# Nanobody swaps against a DUF971 domain protein

The starting design is a 121-residue nanobody that sits against a DUF971 domain-containing protein from Chitinibacteraceae, using all three CDR loops and a little framework. Structures and outcomes here are computed, and none has been checked by experiment.

Target: MNPVQLELTPKVLRVSWADLRAEFSFPQLRAECRCTECQAAWLQGEKPDIQPGLVVRDITLIGYYAIQLHFSDGHERGIFPWDYLYKLAINH

Starting nanobody: QVQLQESGGGLVQAGGSLRLSCAASGRISNLKAVGWFRQAPGTEREFVAAIDVIFGDTYYADSVKGRFTISIDKAKNTVYLQMNSLKPEDTAVYYCAAMSLSSSGYEYDYWGQGTQVTVSS

Backbone model:
């Protein structure tokens, strides 16, 4: 499900779908990273080390289905499908 | 709320096989992950295997790679752990656990009561 609007602010990522608006804090997004290494860690129940003051510096569109978030801690391999972000939003 | 119920434990000779089942009371498609953990007496609970319910990726502890396979049957709302080439060191209580999408992103929120697996030499 593709959003109608995407806004990156200094504190949050805002994503708007036709039926739902959501804000994601940057620590939340960092904890939900699904790159191979992060996925292996949270599948094992390992707590991520999230730096104070973490921000998203940049966003790369991945086709029409996802975004890649560029975090200030140097972590840039996180791919966030729109459907995944939507599932996170409705479970909050 | 999700409730988890393990089954399939028992006594088996070394080299044998068992299949554990974890039946969920709610739809497991709304979970982030389901995993298996085990605990032998006098030890800390350890990770065995898990499946990312959303994307289907699996992850295994090194001690069980190549011997254990985790799988999911979404129609039956059940996760399985196929355990082959069992060793006495695999003797433990096996727990099924689930991670909700509303969790902190790394905590297993729901736990079964456990099923005993005993591997005799």
């Amino acid at each position: 499900m593709n959003p109608v609007q995407l806004e990156l602010t200094p504190k949050v990522l805002r994503v708007s779908w036709a039926d739902l608006r959501a804000e994601f804090s940057f620590p939340q997004l960092r904890a939900e990273c699904r790159c191979t290494e992060c996925q292996a860690a949270w599948l094992q129940g390992e707590k991520p080390d999230i730096q104070p003051g973490l921000v998203v510096r940049d966003i790369t569109l991945i086709g029409y289905y996802a975004i890649q978030l560029h975090f200030s801690d140097g972590h840039e391999r996180g791919i966030f499908p729109w459907d995944y972000l939507y599932k996170l939003a409705i479970n909050h | 709320q999700v409730q988890l119920q393990e089954s399939g434990g028992g006594l088996v000779q070394a080299g044998g096989s068992l299949r554990l089942s974890c039946a969920a009371s709610g739809r497991i498609s709304n979970l982030k992950a389901v995993g298996w953990f085990r605990q032998a007496p006098g030890t800390e609970r350890e990770f065995v295997a898990a499946i990312d319910v959303i994307f289907g990726d699996t992850y295994y502890a090194d001690s069980v790679k190549g011997r254990f396979t985790i799988s999911i049957d979404k129609a039956k709302n059940t996760v399985y752990l196929q355990m082959n080439s069992l060793k006495p060191e695999d003797t433990a209580v096996y727990y099924c656990a689930a991670m909700s999408l509303s969790s902190s992103g790394y905590e297993y929120d729901y736990w079964g009561q456990g099923t005993q697996v005993t591997v005799s030499s």

Numbering runs sequentially along each chain, not by an antibody scheme. CDR1 meets the target's Glu32 and Trp42. CDR2 spans the target's Arg34, its helix around Gln39 and Leu43, and its Pro81 and Tyr84. CDR3 lies along target residues Trp42 to Pro48 and reaches Asn91. Each step modifies the running best, initially this design.

## Step 1: D52Q

The binder's Asp52, in CDR2, forms a salt bridge with target Arg34 and a hydrogen bond to Gln39. The D52Q variant is predicted to bind less tightly than the running best. Gln52 only packs on target Trp42, and losing the charge pair probably costs it.

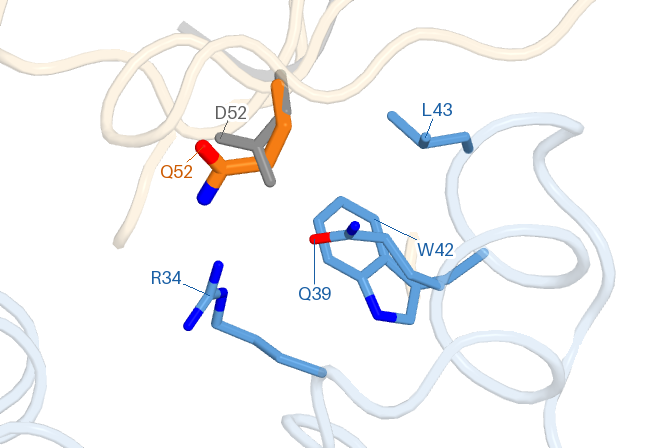
D52Q near target Arg34, Gln39, Trp42 and Leu43, with the old side chain gray, the new one orange and target residues blue. Here and below, any dashes link polar atoms that lie close in one sampled model; the text goes by what most predictions agree on, which may be fewer bonds.

## Step 2: D52E and S104D

Asp52, the partner of target Arg34, grows by one carbon, while CDR3's Ser104, grazing target Ala31, turns acidic. These swaps make the modelled binding worse. Glu52 rests on target Trp42 without the salt bridge, Asp104 finds no steady partner, and binder Tyr106 loses target Gly45 and Glu46. Either swap could be responsible.

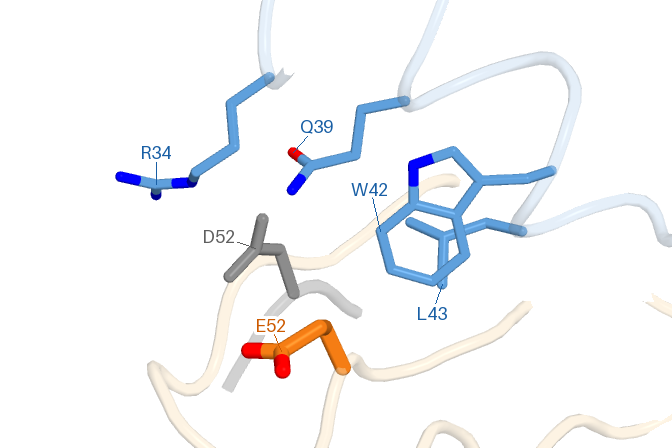
D52E near target Arg34, Gln39, Trp42 and Leu43.

## Step 3: I51E and Y59R

In CDR2, Ile51 brushes target Leu43, and Tyr59 packs on target Ala40 and Gln44. With both swaps in, predicted affinity is about unchanged. Glu51 remains marginal and Arg59 packs on Ala40 and Leu43, its long chain perhaps standing in for the ring. Neither swap is kept.

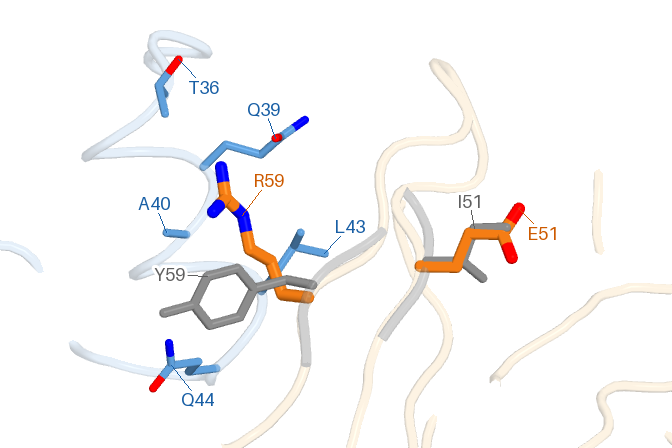
Y59R and I51E near target Thr36, Gln39, Ala40, Leu43 and Gln44.

## Step 4: D57G

CDR2's Asp57 lies against target Gln39 and hydrogen-bonds to it. D57G helps predicted binding and joins the running best. Gly57 hardly reaches the target, and contacts shift elsewhere: binder Ala33 meets target Trp42 as Lys32 and Tyr106 leave it, and binder Ser102 bonds to the backbone of target Asn91. Burying an acid against a neutral partner may have cost more than its hydrogen bond returned.

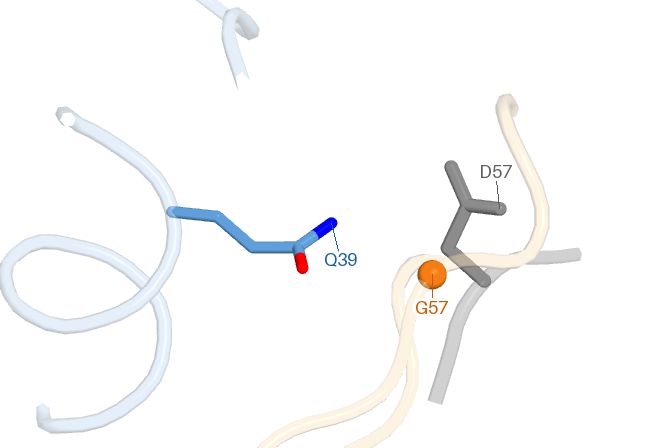
D57G beside target Gln39.

## Step 5: A50G and Y108E

CDR2's Ala50 packs on target Leu43. CDR3's Tyr108 packs on Leu43 and Gly45 and hydrogen-bonds to the Leu43 backbone. This variant is predicted to bind far less tightly than the running best. It has no reliable pose, plausibly because both swaps strip nonpolar cover from Leu43.

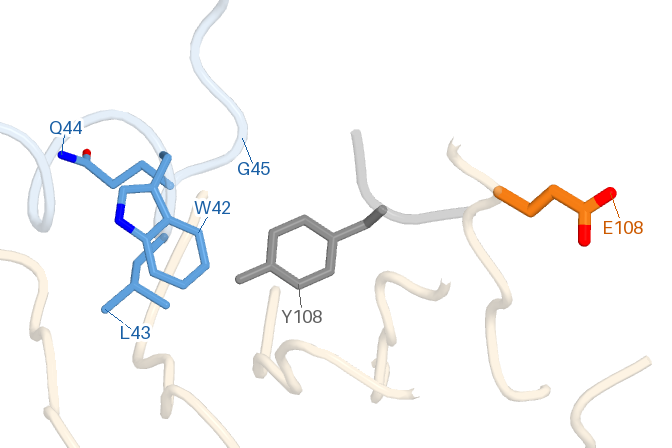
Y108E, laid onto the earlier design's pose, near target Trp42, Leu43, Gln44 and Gly45.

## Step 6: Y108W

Binder Tyr108, against target Leu43 and Gly45, alone becomes a larger aromatic. The swap makes modelled binding far worse. The complex cannot be placed with confidence, suggesting that the site needs tyrosine's size or hydroxyl as well as a ring.

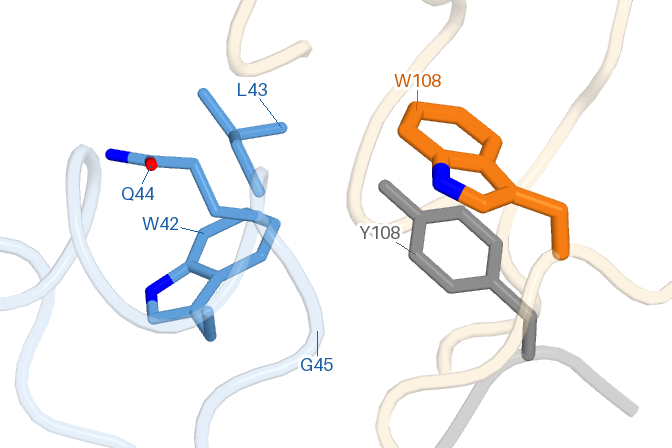
Y108W near target Trp42, Leu43, Gln44 and Gly45.

## Step 7: M99R and S104T

In CDR3, Met99 packs on target Trp42, while Ser104 skims target Ala31 and Glu32. With these swaps, predicted affinity is higher, and both are carried forward. Arg99 keeps the packing and adds a hydrogen bond to the Trp42 backbone, and binder Lys32 returns to that ring. Thr104 has no lasting contact, so arginine is the likelier contributor, though this step cannot separate them.

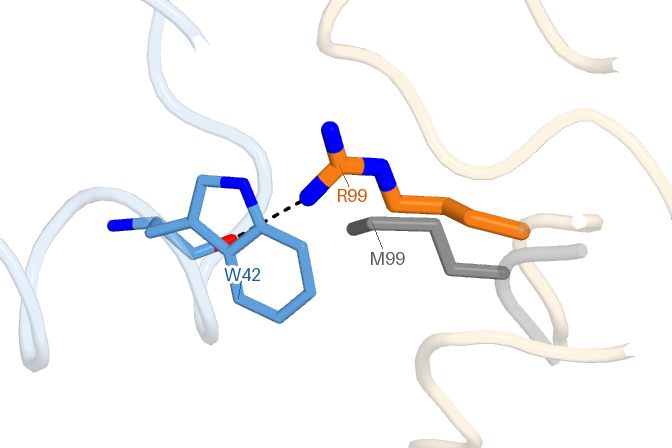
M99R beside target Trp42.

## Step 8: R99Q

Binder Arg99 engages both the side chain and backbone of target Trp42. R99Q hurts predicted binding. Gln99 keeps both interactions, so contacts alone do not explain the drop. Arginine's positive charge may suit the electron-rich indole.

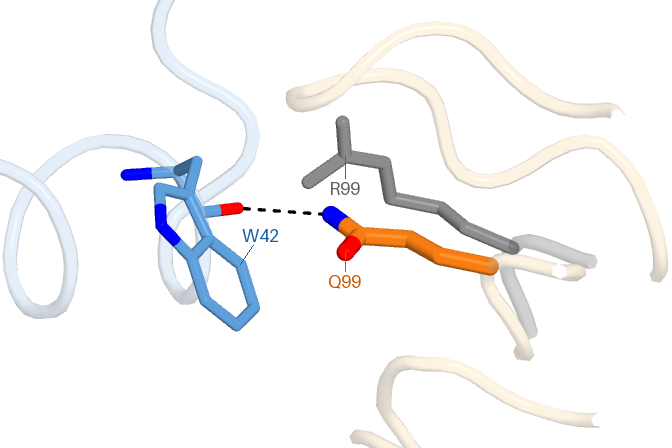
R99Q beside target Trp42.

## Step 9: F55S

CDR2's Phe55 packs on target Arg34, Pro81 and Tyr84. The F55S variant is predicted to bind far less tightly than the running best. Ser55 offers only a hydrogen bond to target Gln39, and neighbouring Ile54 loses Tyr84. A small polar group apparently cannot replace the ring's broad packing.

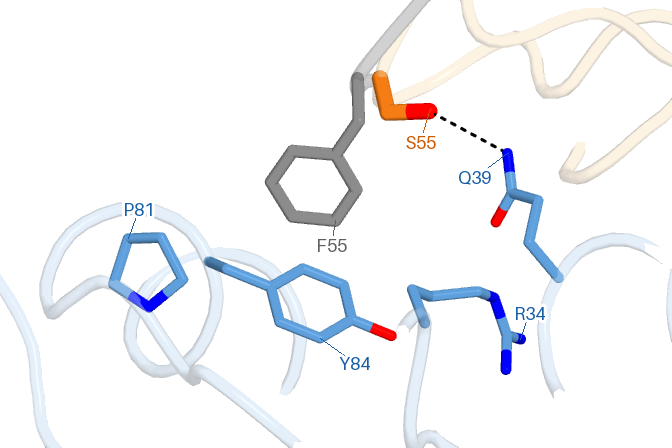
F55S near target Arg34, Gln39, Pro81 and Tyr84.

## Step 10: E107K

CDR3's Glu107 makes only glancing contact with target Gly45. Reversing its charge leaves modelled binding much the same, and the swap is not kept. Lys107 is equally peripheral, which probably explains the tolerance.

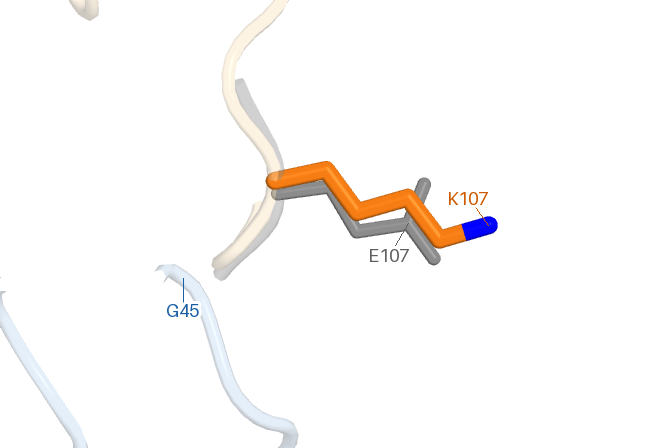
E107K beside target Gly45.

## Step 11: F55L and S103T

Binder Phe55 covers target Arg34, Pro81 and Tyr84, and CDR3's Ser103 just reaches target His92. After these swaps, expected affinity is lower. Leu55 holds Arg34 and Pro81 but misses Tyr84, and Thr103 has no steady contact. The smaller side chain at 55 is a plausible cause, though it is not tested alone.

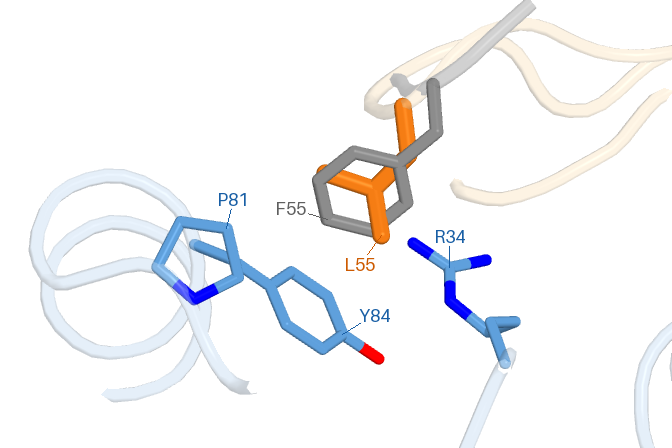
F55L near target Arg34, Pro81 and Tyr84.

## Step 12: S102L and Y108R

In CDR3, Ser102 rests on target Asn91, and Tyr108 grips target Leu43 and Gly45. The pair badly hurts predicted binding. No dependable pose emerges, as with the other Tyr108 replacements, so little can be inferred about Leu102.

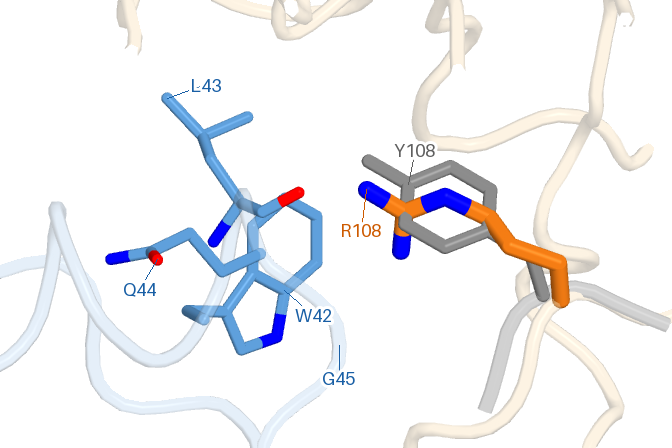
Y108R, laid onto the earlier design's pose, near target Trp42, Leu43, Gln44 and Gly45.

## Step 13: I51L and I54D

In CDR2, Ile51 grazes target Leu43 and Ile54 packs on target Tyr84. This variant is predicted to bind less tightly than the running best. Leu51 stays marginal, while Asp54 keeps Tyr84 and gains a salt bridge with target Lys87. That pairing may not repay the loss of nonpolar surface, and CDR3 also loses contacts with target Asn91 and His92.

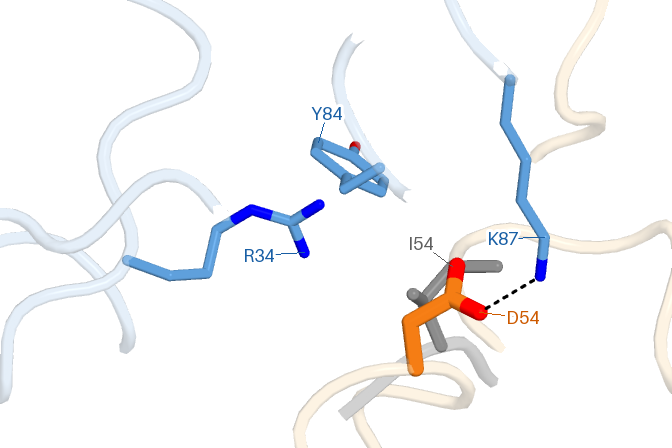
I54D near target Arg34, Tyr84 and Lys87.

## Step 14: K32M

The binder's Lys32, in CDR1, forms a salt bridge with the target's Glu32 and packs on Trp42. K32M makes modelled binding worse. Met32 retains the packing but cannot pair with the acid, so the charge likely matters. Binder Ile54 and Leu101 also slip off target Tyr84 and Lys87, respectively.

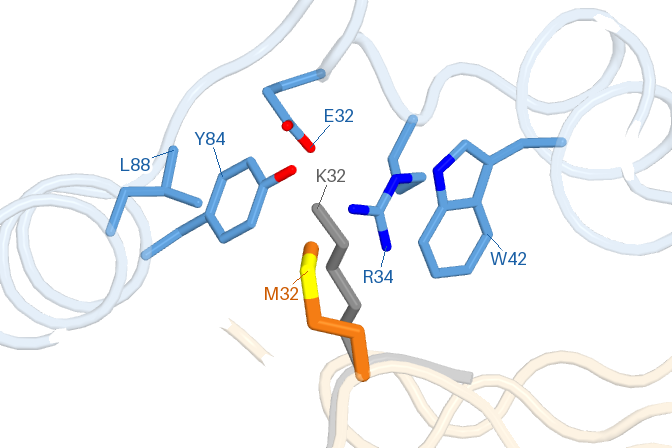
K32M near target Glu32, Arg34, Trp42, Tyr84 and Leu88.

## Step 15: I54F and G57S

Binder Ile54 packs on target Tyr84, and Gly57 lightly touches target Gln39 and Leu43. With both swaps, predicted affinity is higher, and they enter the running best. Phe54 spreads over target Pro81, Asp83, Tyr84 and Lys87, while Ser57 restores the Gln39 hydrogen bond without a charge. Either or both could supply the gain.

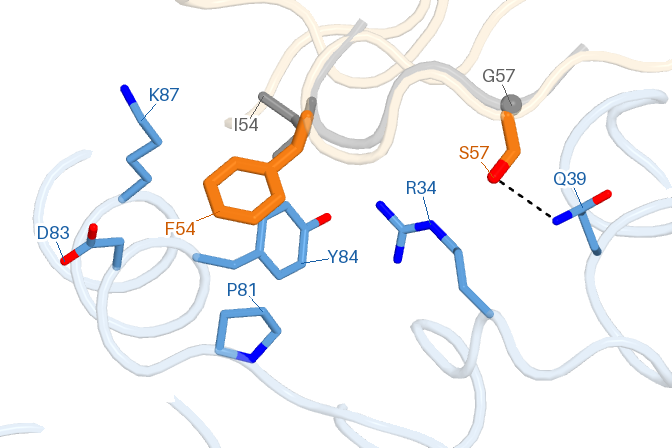
I54F and G57S near target Arg34, Gln39, Pro81, Asp83, Tyr84 and Lys87.

## Step 16: D52E

Binder Asp52 now pairs with target Arg34 and packs on Trp42. D52E on its own sharply hurts predicted binding. Glu52 lies against target Gln39 and Trp42 but loses the salt bridge despite keeping its charge. The geometry seems to require the shorter acid.

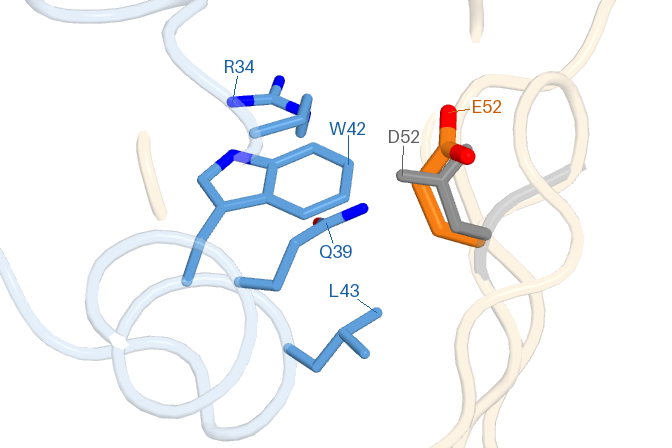
D52E near target Arg34, Gln39, Trp42 and Leu43.

## Step 17: S57D and L101P

Binder Ser57 hydrogen-bonds to target Gln39, and CDR3's Leu101 packs on target Lys87 and Asn91. This variant is predicted to bind far less tightly than the running best. Asp57 keeps the bond, but Pro101 loses Lys87, and binder Phe54 leaves target Pro81. Proline may distort the loop, and the returning acid may add to the cost.

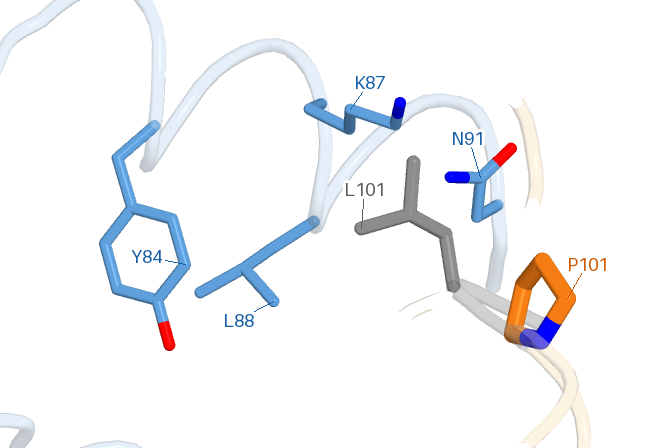
L101P near target Tyr84, Lys87, Leu88 and Asn91.

## Step 18: F55L and R99H

Binder Phe55 now packs on target Arg34 and Pro81, while Arg99 holds target Trp42. These swaps make modelled binding far worse. Leu55 keeps only Arg34. His99 preserves the packing and backbone bond but is probably mostly uncharged. Both changes echo earlier losses, and their shares cannot be separated.

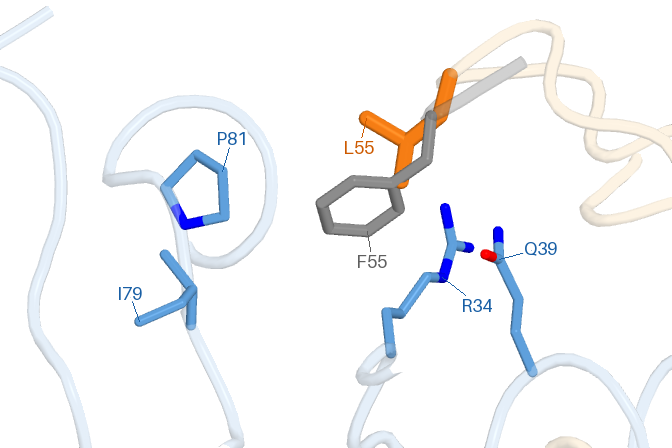
F55L near target Arg34, Gln39, Ile79 and Pro81.

## The final design

The overall best comes from step 15 and differs from the start by I54F, D57S, M99R and S104T. It is predicted to bind far better than the starting nanobody, with a confidently modelled interface.

Final nanobody: QVQLQESGGGLVQAGGSLRLSCAASGRISNLKAVGWFRQAPGTEREFVAAIDVFFGSTYYADSVKGRFTISIDKAKNTVYLQMNSLKPEDTAVYYCAARSLSSTGYEYDYWGQGTQVTVSS

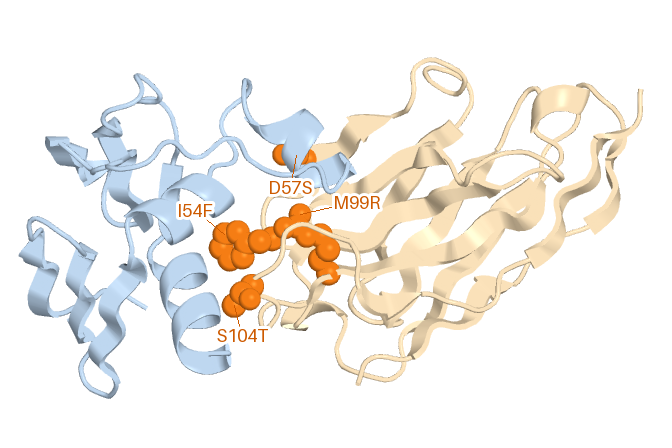
The final complex, with the target pale blue, the binder pale orange and side chains that differ from the start as orange spheres.

## What this target wants from a binder

The predictions favor two salt bridges: binder Lys32 to target Glu32, and the short acid Asp52 to target Arg34. They favor aromatic rings at binder positions 54 and 55, covering the target's Pro81 and its neighbours. On the target's helix, they favor Arg99 against Trp42, Tyr108 against Leu43 and its backbone, and a small, uncharged residue at 57 beside Gln39. Binder Ala50, Leu101 and Tyr106 add packing, though none is tested alone.

The models disfavor replacing Tyr108, lengthening or neutralizing Asp52, shrinking Phe55, and removing the positive charge at 32 or 99. Acids at 54 or 57 and proline at 101 also look unfavorable, with the evidence for 54 and 101 coming only from paired swaps. Binder positions 51, 59 and 107 appear more tolerant.